A tryptophan near the N terminus marks one end of the site on our target, a GRF-like zinc ribbon domain-containing protein from Pleosporales. From there the surface runs across a short hydrophobic helix to a group of loops. The binder is a 72-residue minibinder that meets it with two helices. All structures and binding effects described here are computed, and none has been measured.

Target: MTETWEVEALGPGHPTYSDVSVSEILLFLTRRPLQPQFPLLRPHCRVCGSATLDRHITRPSNPNGNASRPYYICMLCKSNNEEGWVTWDDERGVCNSNPTCYCGVPSRQDREGIARGRPGLGFWTCATGSCDYYSRWSNGWTIYTPQCVEFDPWLL

Starting binder: MRELLRRYRRGLRIYRAFKRKLAVAYRIIMARIERDGGTDDNLRTLDRWYALSDVADRSFARFVRRLAREAQ

Computed backbone of the complex, before any changes:
Amino acid sequence: MTETWEVEALGPGHPTYSDVSVSEILLFLTRRPLQPQFPLLRPHCRVCGSATLDRHITRPSNPNGNASRPYYICMLCKSNNEEGWVTWDDERGVCNSNPTCYCGVPSRQDREGIARGRPGLGFWTCATGSCDYYSRWSNGWTIYTPQCVEFDPWLL
Amino acid sequence: MRELLRRYRRGLRIYRAFKRKLAVAYRIIMARIERDGGTDDNLRTLDRWYALSDVADRSFARFVRRLAREAQ
Repeated sequence: MTETWEVEALGPGHPTYSDVSVSEILLFLTRRPLQPQFPLLRPHCRVCGSATLDRHITRPSNPNGNASRPYYICMLCKSNNEEGWVTWDDERGVCNSNPTCYCGVPSRQDREGIARGRPGLGFWTCATGSCDYYSRWSNGWTIYTPQCVEFDPWLL
Repeated sequence: MRELLRRYRRGLRIYRAFKRKLAVAYRIIMARIERDGGTDDNLRTLDRWYALSDVADRSFARFVRRLAREAQ
């Protein structure tokens, strides 16, 4: 049994924790990231690790620019009374210049819902649902500094 | 129980070794910033360093929680 914990954190093209050199880390950090391609090939739930996902399409009448958008729900999390949301399965909000998520690829820009504490404001999240990256700041940072500002989405 | 402890100790060793490599990478990035200034590429590299460090911390935390679930 391979006892590597990097499987839970890393996707294709990321350095492995156990055998990576400093030079490989630096190469990874300095390369330009590749945005993900849609539809996704192997989506999985970042919460439970399950690959048993349902793909749905939002209604054509859905407001706020979310009409007819494909998305994934984790059926295992849903059966445990969780929301089960995984990710959108399209390119909306994804651009090569976006902040990178913990997977090392460009993130997705999205808009906070009405039920959240910041309705209508922008945020960044993992475009593939593979990690729990979330940033409310336009610069994509997860740690507050004075340069961090809230934003209105511009890629939706 | 002893198998889980061995797995924990191995994972901790891997995590700590990776964090030491991140520390070396940090010093190299800062030296590049000192030499070349805060170019867009240098600052992006530093931002990605912070993100990778956070991934490592989160990955180890998830590993420990998985082991705790297996120990019940």

In the starting model, binder helix 1 lays I14 against the tryptophan, target W5, while binder F18, A25, I28 and I29 cover target Y17, V20, I25 and L26. Helix 2 lies over target F28 and L29 and reaches Y102 and W141 in the target's loops. Each step makes an edit to the reference, the best design so far, and is judged against it. At first the reference is the starting binder.

Step 1 is D54E. The aspartate, on helix 2, rests against target Y102 and hydrogen-bonds to it. The edit is predicted to leave binding about the same. Glutamate only grazes target Y102 and T142, but binder A51 now meets Y102, and binder S59 and F60 gain contacts with target W5. The gains may offset the lost bond.

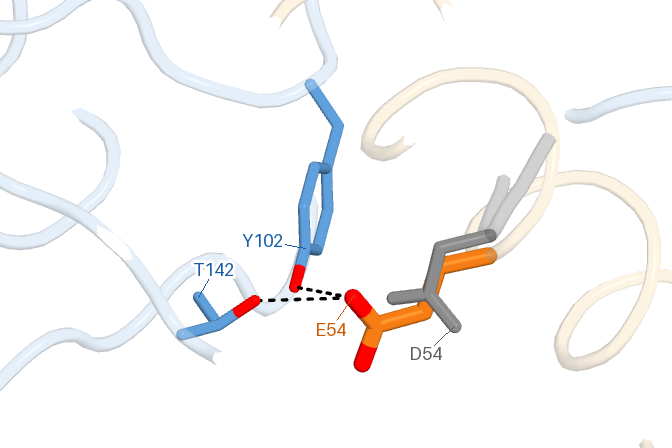
D54E beside target Y102 and T142, with the old side chain in gray, the new one in orange and target residues in blue. In every panel, a dashed line is a polar contact in that particular model; the text counts only contacts that most of the models share.

Step 2, R48Q, changes a helix 2 arginine that hydrogen-bonds to the backbone of target F28, L29, R31 and G104, although it lies near the like charge of R31. This is predicted to impair binding. Glutamine cannot be placed reliably in the model. Arginine's long reach and spread of donors suit the carbonyls exposed at the end of a helix, and a shorter, neutral amide probably cannot serve them as well.

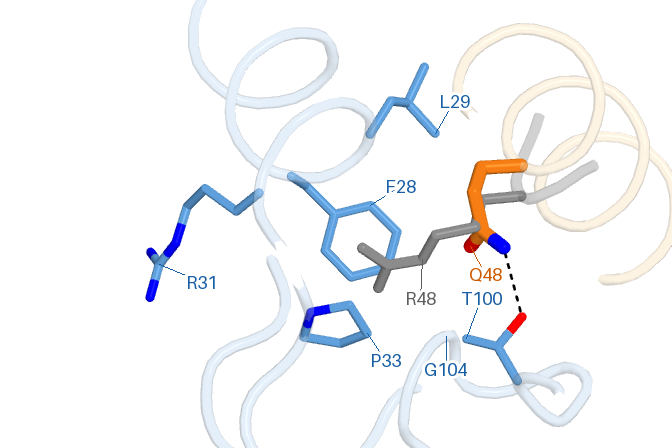
R48Q among target F28, L29, R31 and G104.

In step 3, Y15S replaces a helix 1 tyrosine that only brushes target W5. Predicted binding hardly moves. Serine sits against W5 in the new model, which suggests that the tyrosine ring contributes little here.

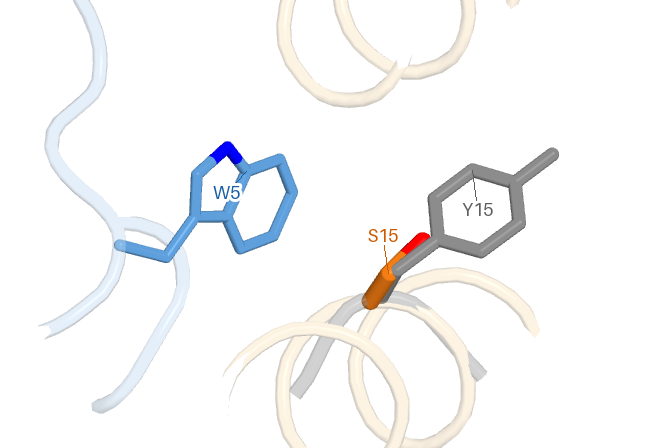
Y15S near target W5, with the old binder overlaid on the new pose.

Step 4 is V24R, at a helix 1 valine that touches target V22. Binding is predicted to stay much as it is. Arginine keeps the V22 contact, presumably through the hydrocarbon part of its side chain, while a few contacts come and go along helix 2. The starting binder remains the reference.

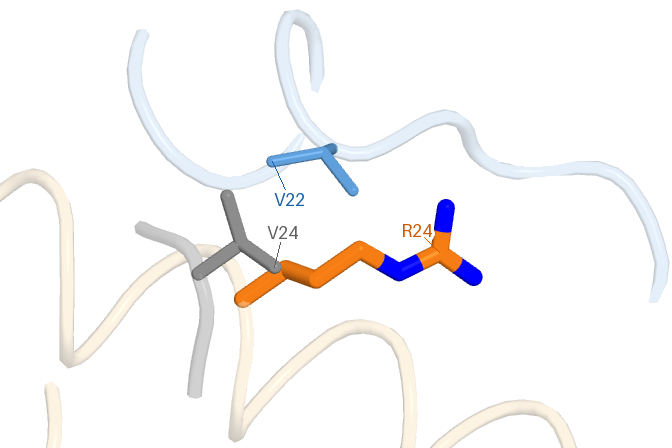
V24R next to target V22.

Step 5 makes V55R on helix 2, where valine leans on target Y102. The edit is predicted to improve binding, and it is carried forward into the reference. The arginine hydrogen-bonds to the backbone of target A9 and the binder shifts: its R7 bonds to the backbone of target E3, its A51 meets target Y102, and its L52 trades target L29 for L10. Binder R48 gives up its bond to target R31. The benefit may come from the longer polar side chain, the new seating or both.

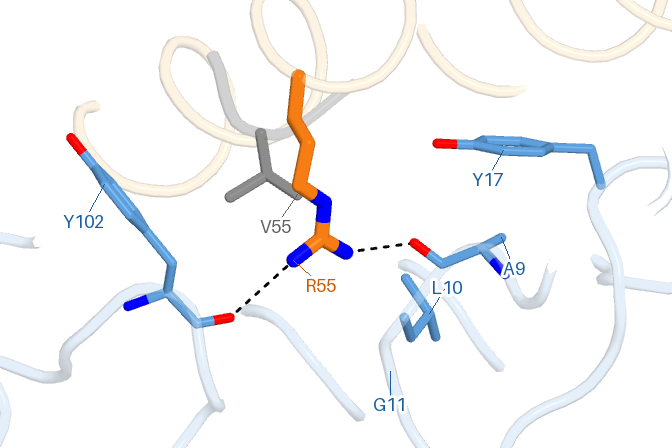
V55R with target A9, L10, G11, Y17 and Y102.

Step 6 tries D54E on this reference, in which the aspartate has no stable contact with the target. The prediction is essentially unchanged binding. Glutamate reaches far enough to hydrogen-bond to target T142, and binder R48 regains the backbone of target R31. An added hydrogen bond need not pay, perhaps because both partners must shed water to form it.

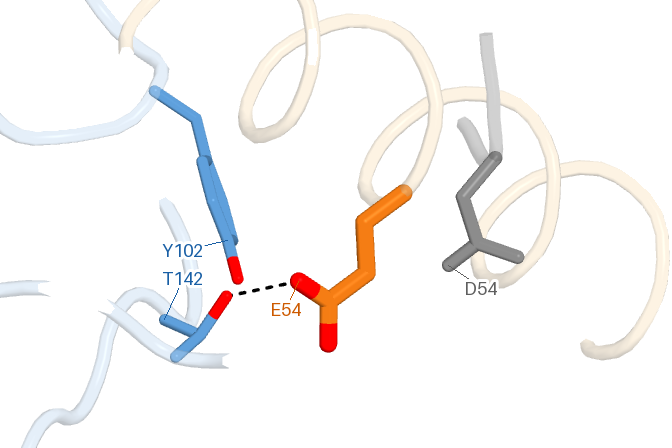
D54E with target Y102 and T142.

Step 7, A56V, enlarges a helix 2 alanine that sits against target Y17. It is predicted to make little difference to binding. Valine touches target W5 as well as Y17, but among other rearrangements binder L22 loses target I25 and binder A51 loses target Y102. There seems to be room for the extra bulk without a net reward.

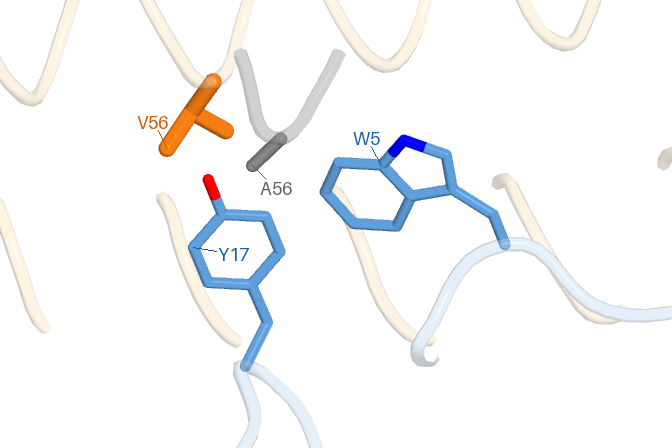
A56V beside target W5 and Y17.

Step 8 is A25W. This alanine, on helix 1, lies against target L26. The edit is predicted to impair binding severely, and the model gives no trustworthy placement for the tryptophan. The likely cause is crowding: where two helices approach closely, a methyl group fits but an indole ring would push them apart.

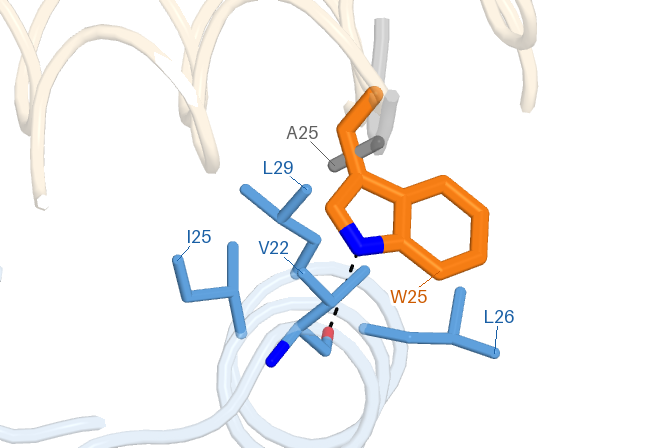
A25W among target V22, I25, L26 and L29.

Step 9 is R48I. In the current reference, the arginine hydrogen-bonds to the backbone of target F28 and L29 and rests on L29. Isoleucine is predicted to impair binding greatly. Its contacts are uncertain, but a hydrocarbon side chain has no donors to offer those carbonyls, which probably explains the loss.

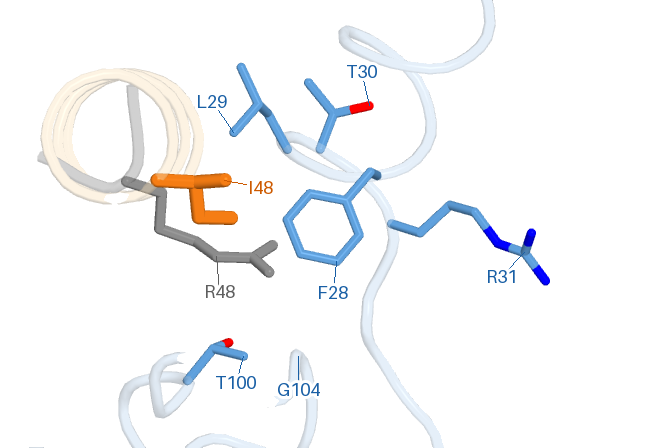
R48I overlaid on the earlier pose, near target F28, L29, T30 and R31.

Step 10, R48F, puts an aromatic ring in place of the same arginine and its bonds to target F28 and L29. This too is predicted to impair binding heavily, with no dependable pose to inspect. Phenylalanine is large, so size alone does not appear to be what the position needs.

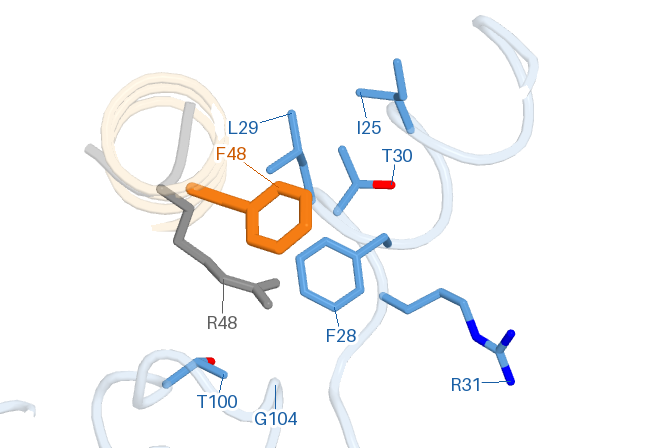
R48F overlaid on the earlier pose, near target I25, F28, L29 and R31.

Step 11 moves to helix 1 with K21E. The lysine lies along target V20 and V22 and hydrogen-bonds to the V20 backbone. Reversing the charge is predicted to impair binding. The model leaves glutamate's position unsettled. A reasonable inference is that a backbone carbonyl that welcomes an ammonium group gets nothing from a carboxylate, which is itself an acceptor.

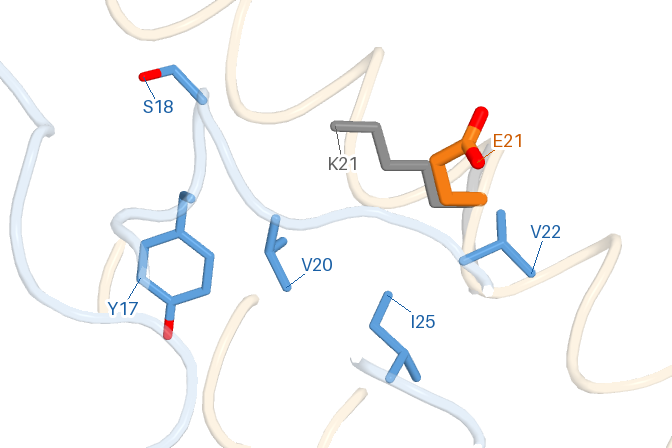
K21E overlaid on the earlier pose, with target Y17, S18, V20 and V22.

In step 12, R55H replaces the arginine that bonds to the backbone of target A9. Binding is predicted to hold about level, so the reference keeps R55. Histidine hydrogen-bonds to target Y17 and touches Y102, while binder R62 forms a salt bridge with target D132. The A9 bond thus looks dispensable. Arginine and histidine are both larger and more polar than the original valine, and that may be what counts.

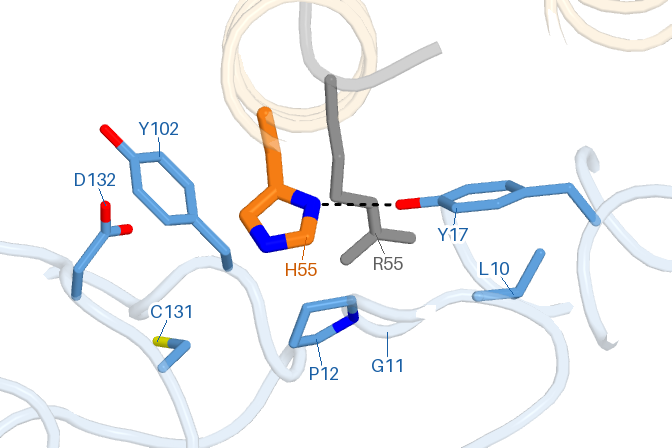
R55H with target L10, Y17, Y102 and D132.

Step 13 is V24W, at the valine that contacts target V22. No appreciable change in binding is predicted. Tryptophan simply takes over the V22 contact. Compare binder position 25, where the same residue is costly: neighbours in a helix point about 100 degrees apart, and position 24 probably has open solvent beside it.

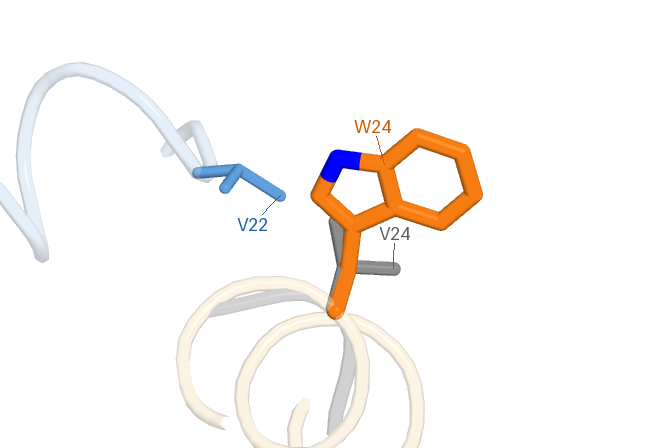
V24W at target V22, with the old binder overlaid on the new pose.

Step 14, R48V, exchanges the arginine bonded to the backbone of target F28 and L29 for a small branched residue. It is predicted to impair binding sharply, and no reliable arrangement emerges. Glutamine, isoleucine, phenylalanine and valine all lack arginine's charge and reach. Glutamine costs least, possibly because it can still donate hydrogen bonds.

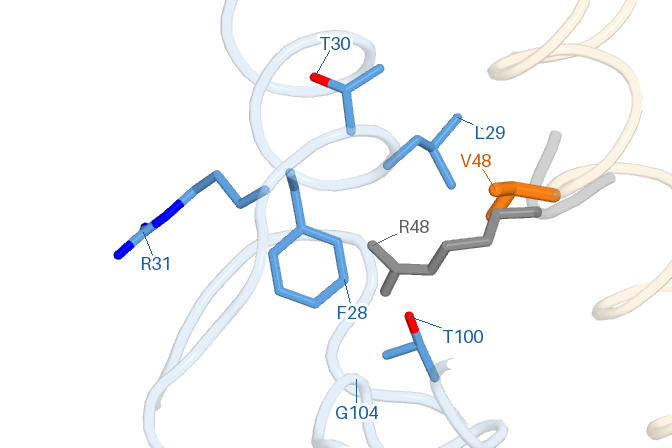
R48V among target F28, L29, T30 and R31.

Step 15 is R66G, late in helix 2. This arginine pairs with target E8 in the starting model but has no lasting target contact in the reference. Predicted binding is about the same. Glycine makes no stable contact either, so there is apparently little at the interface to lose.

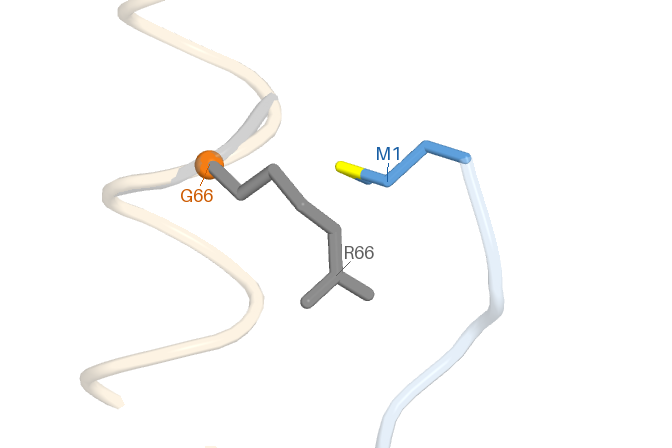
R66G and target M1, with the old binder overlaid on the new pose.

Step 16 makes R32E on binder helix 1, where the arginine just skims target T30. The edit is predicted to be roughly neutral for binding. Glutamate finds no steady partner on the target. Unlike the charge reversal at binder K21, this one removes no hydrogen bond to the target, which may be why it is tolerated.

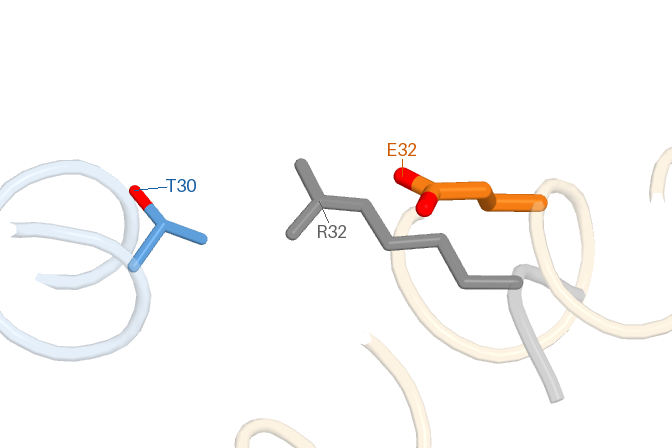
Binder edit R32E near target T30.

Step 17 is Y50R, at a helix 2 tyrosine with no consistent target contact. It is predicted to improve binding greatly, and the reference becomes V55R+Y50R. The new arginine hydrogen-bonds to the backbone of target T100. Binder D47 leaves target W141 to touch P99 and also bond to the T100 backbone, and binder R44 settles against target P33, although binder T45 and A51 lose contacts. The likely gain is a firmer hold on the target's T100 loop, whose backbone offers partners for polar side chains.

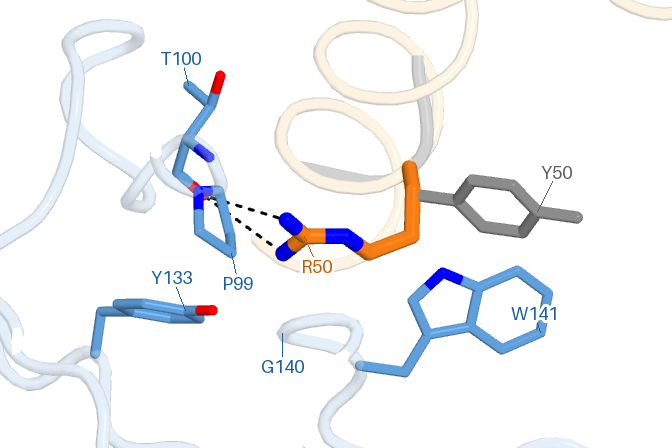
Y50R with target P99, T100, Y133 and W141, the old binder overlaid on the new pose.

Step 18 applies D54E to this reference, where the aspartate touches target Y102 and hydrogen-bonds to T142. Here the edit is predicted to improve binding, and it is kept. Glutamate retains those contacts, lies against target T142 and adds a bond to its backbone. The only sequence difference from step 6 is Y50R, so R50, one helical turn away, may seat the helix or orient the glutamate so that its extra length becomes useful.

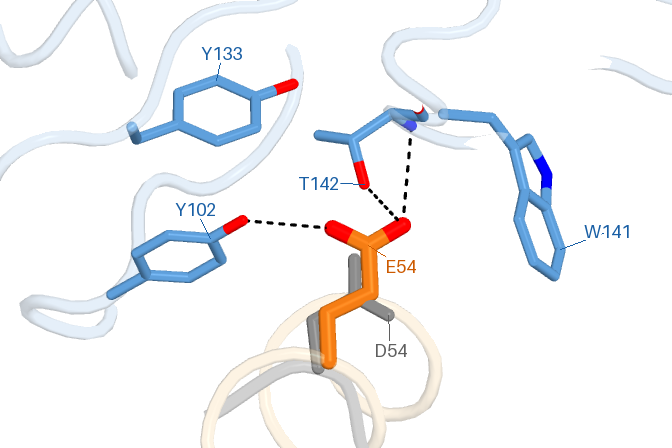
D54E among target Y102, Y133, W141 and T142.

Step 19 is A51E, at a helix 2 alanine that now rests on target T100. The edit is predicted to impair binding severely and is not kept. Glutamate makes only glancing contact with target T100, C101 and Y102, and farther along, binder S59 loses its hydrogen bonds to target W5. Probably a larger, charged group fits poorly against this loop and disturbs the seating of the helix.

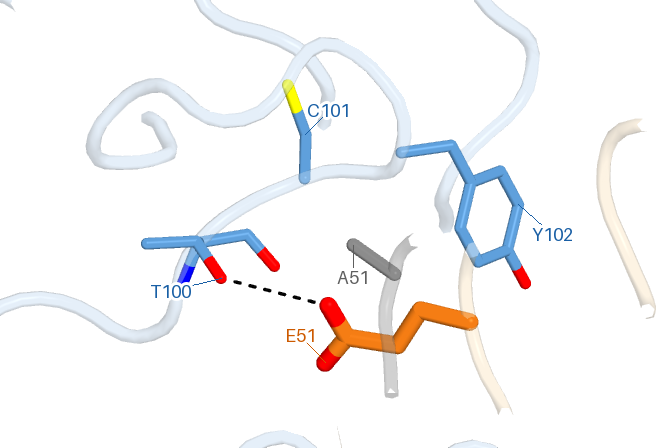
A51E beside target T100, C101 and Y102.

The best design overall is Y50R+D54E+V55R, which is predicted to bind far better than the start and has a confidently modelled interface.

Final binder: MRELLRRYRRGLRIYRAFKRKLAVAYRIIMARIERDGGTDDNLRTLDRWRALSERADRSFARFVRRLAREAQ

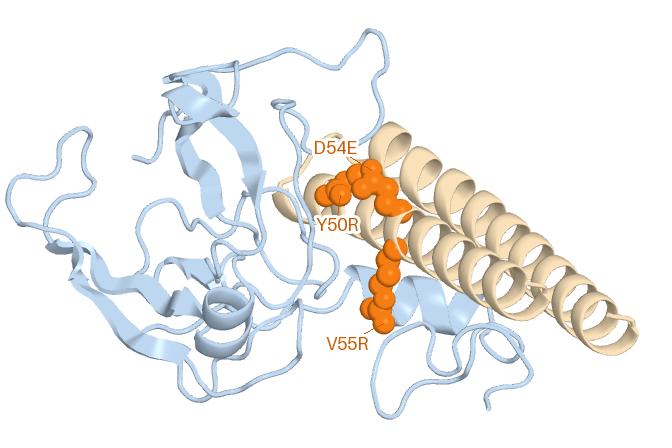
The whole final complex, with the target in pale blue, the binder in pale orange and the side chains of Y50R, D54E and V55R as orange spheres.

What does this target want from a binder? The predictions favor a hydrophobic face held in place by polar side chains that reach the target's backbone. In the final model, binder I14, F60 and F63 gather around target W5, binder F18 covers target Y17, V20 and I25, binder I28 and I29 meet target L26, and binder W49 and L52 meet target L29. These binder residues are never edited, so their roles rest on modelled contacts alone.

The evidence is more direct for the polar positions. The predictions favor arginine at binder 48 for the backbone at the end of the target helix, lysine at 21 for the backbone of target V20, and arginine at 50 for the backbone of target T100. Glutamate at 54 reaches target T142, but is favored over aspartate only once R50 is present. At 55, arginine and histidine do about equally well, and in the final model R55 lies against target Y102 without its earlier bond to A9, so no single contact explains that position.

The predictions also favor keeping alanine at binder 25 and 51, while positions 15, 24, 32, 56 and 66 accept the edits tried without benefit. The things to avoid are a bulky ring at 25, an acidic side chain at 21 or 51, and any loss of the arginine at 48, above all to a hydrophobic residue.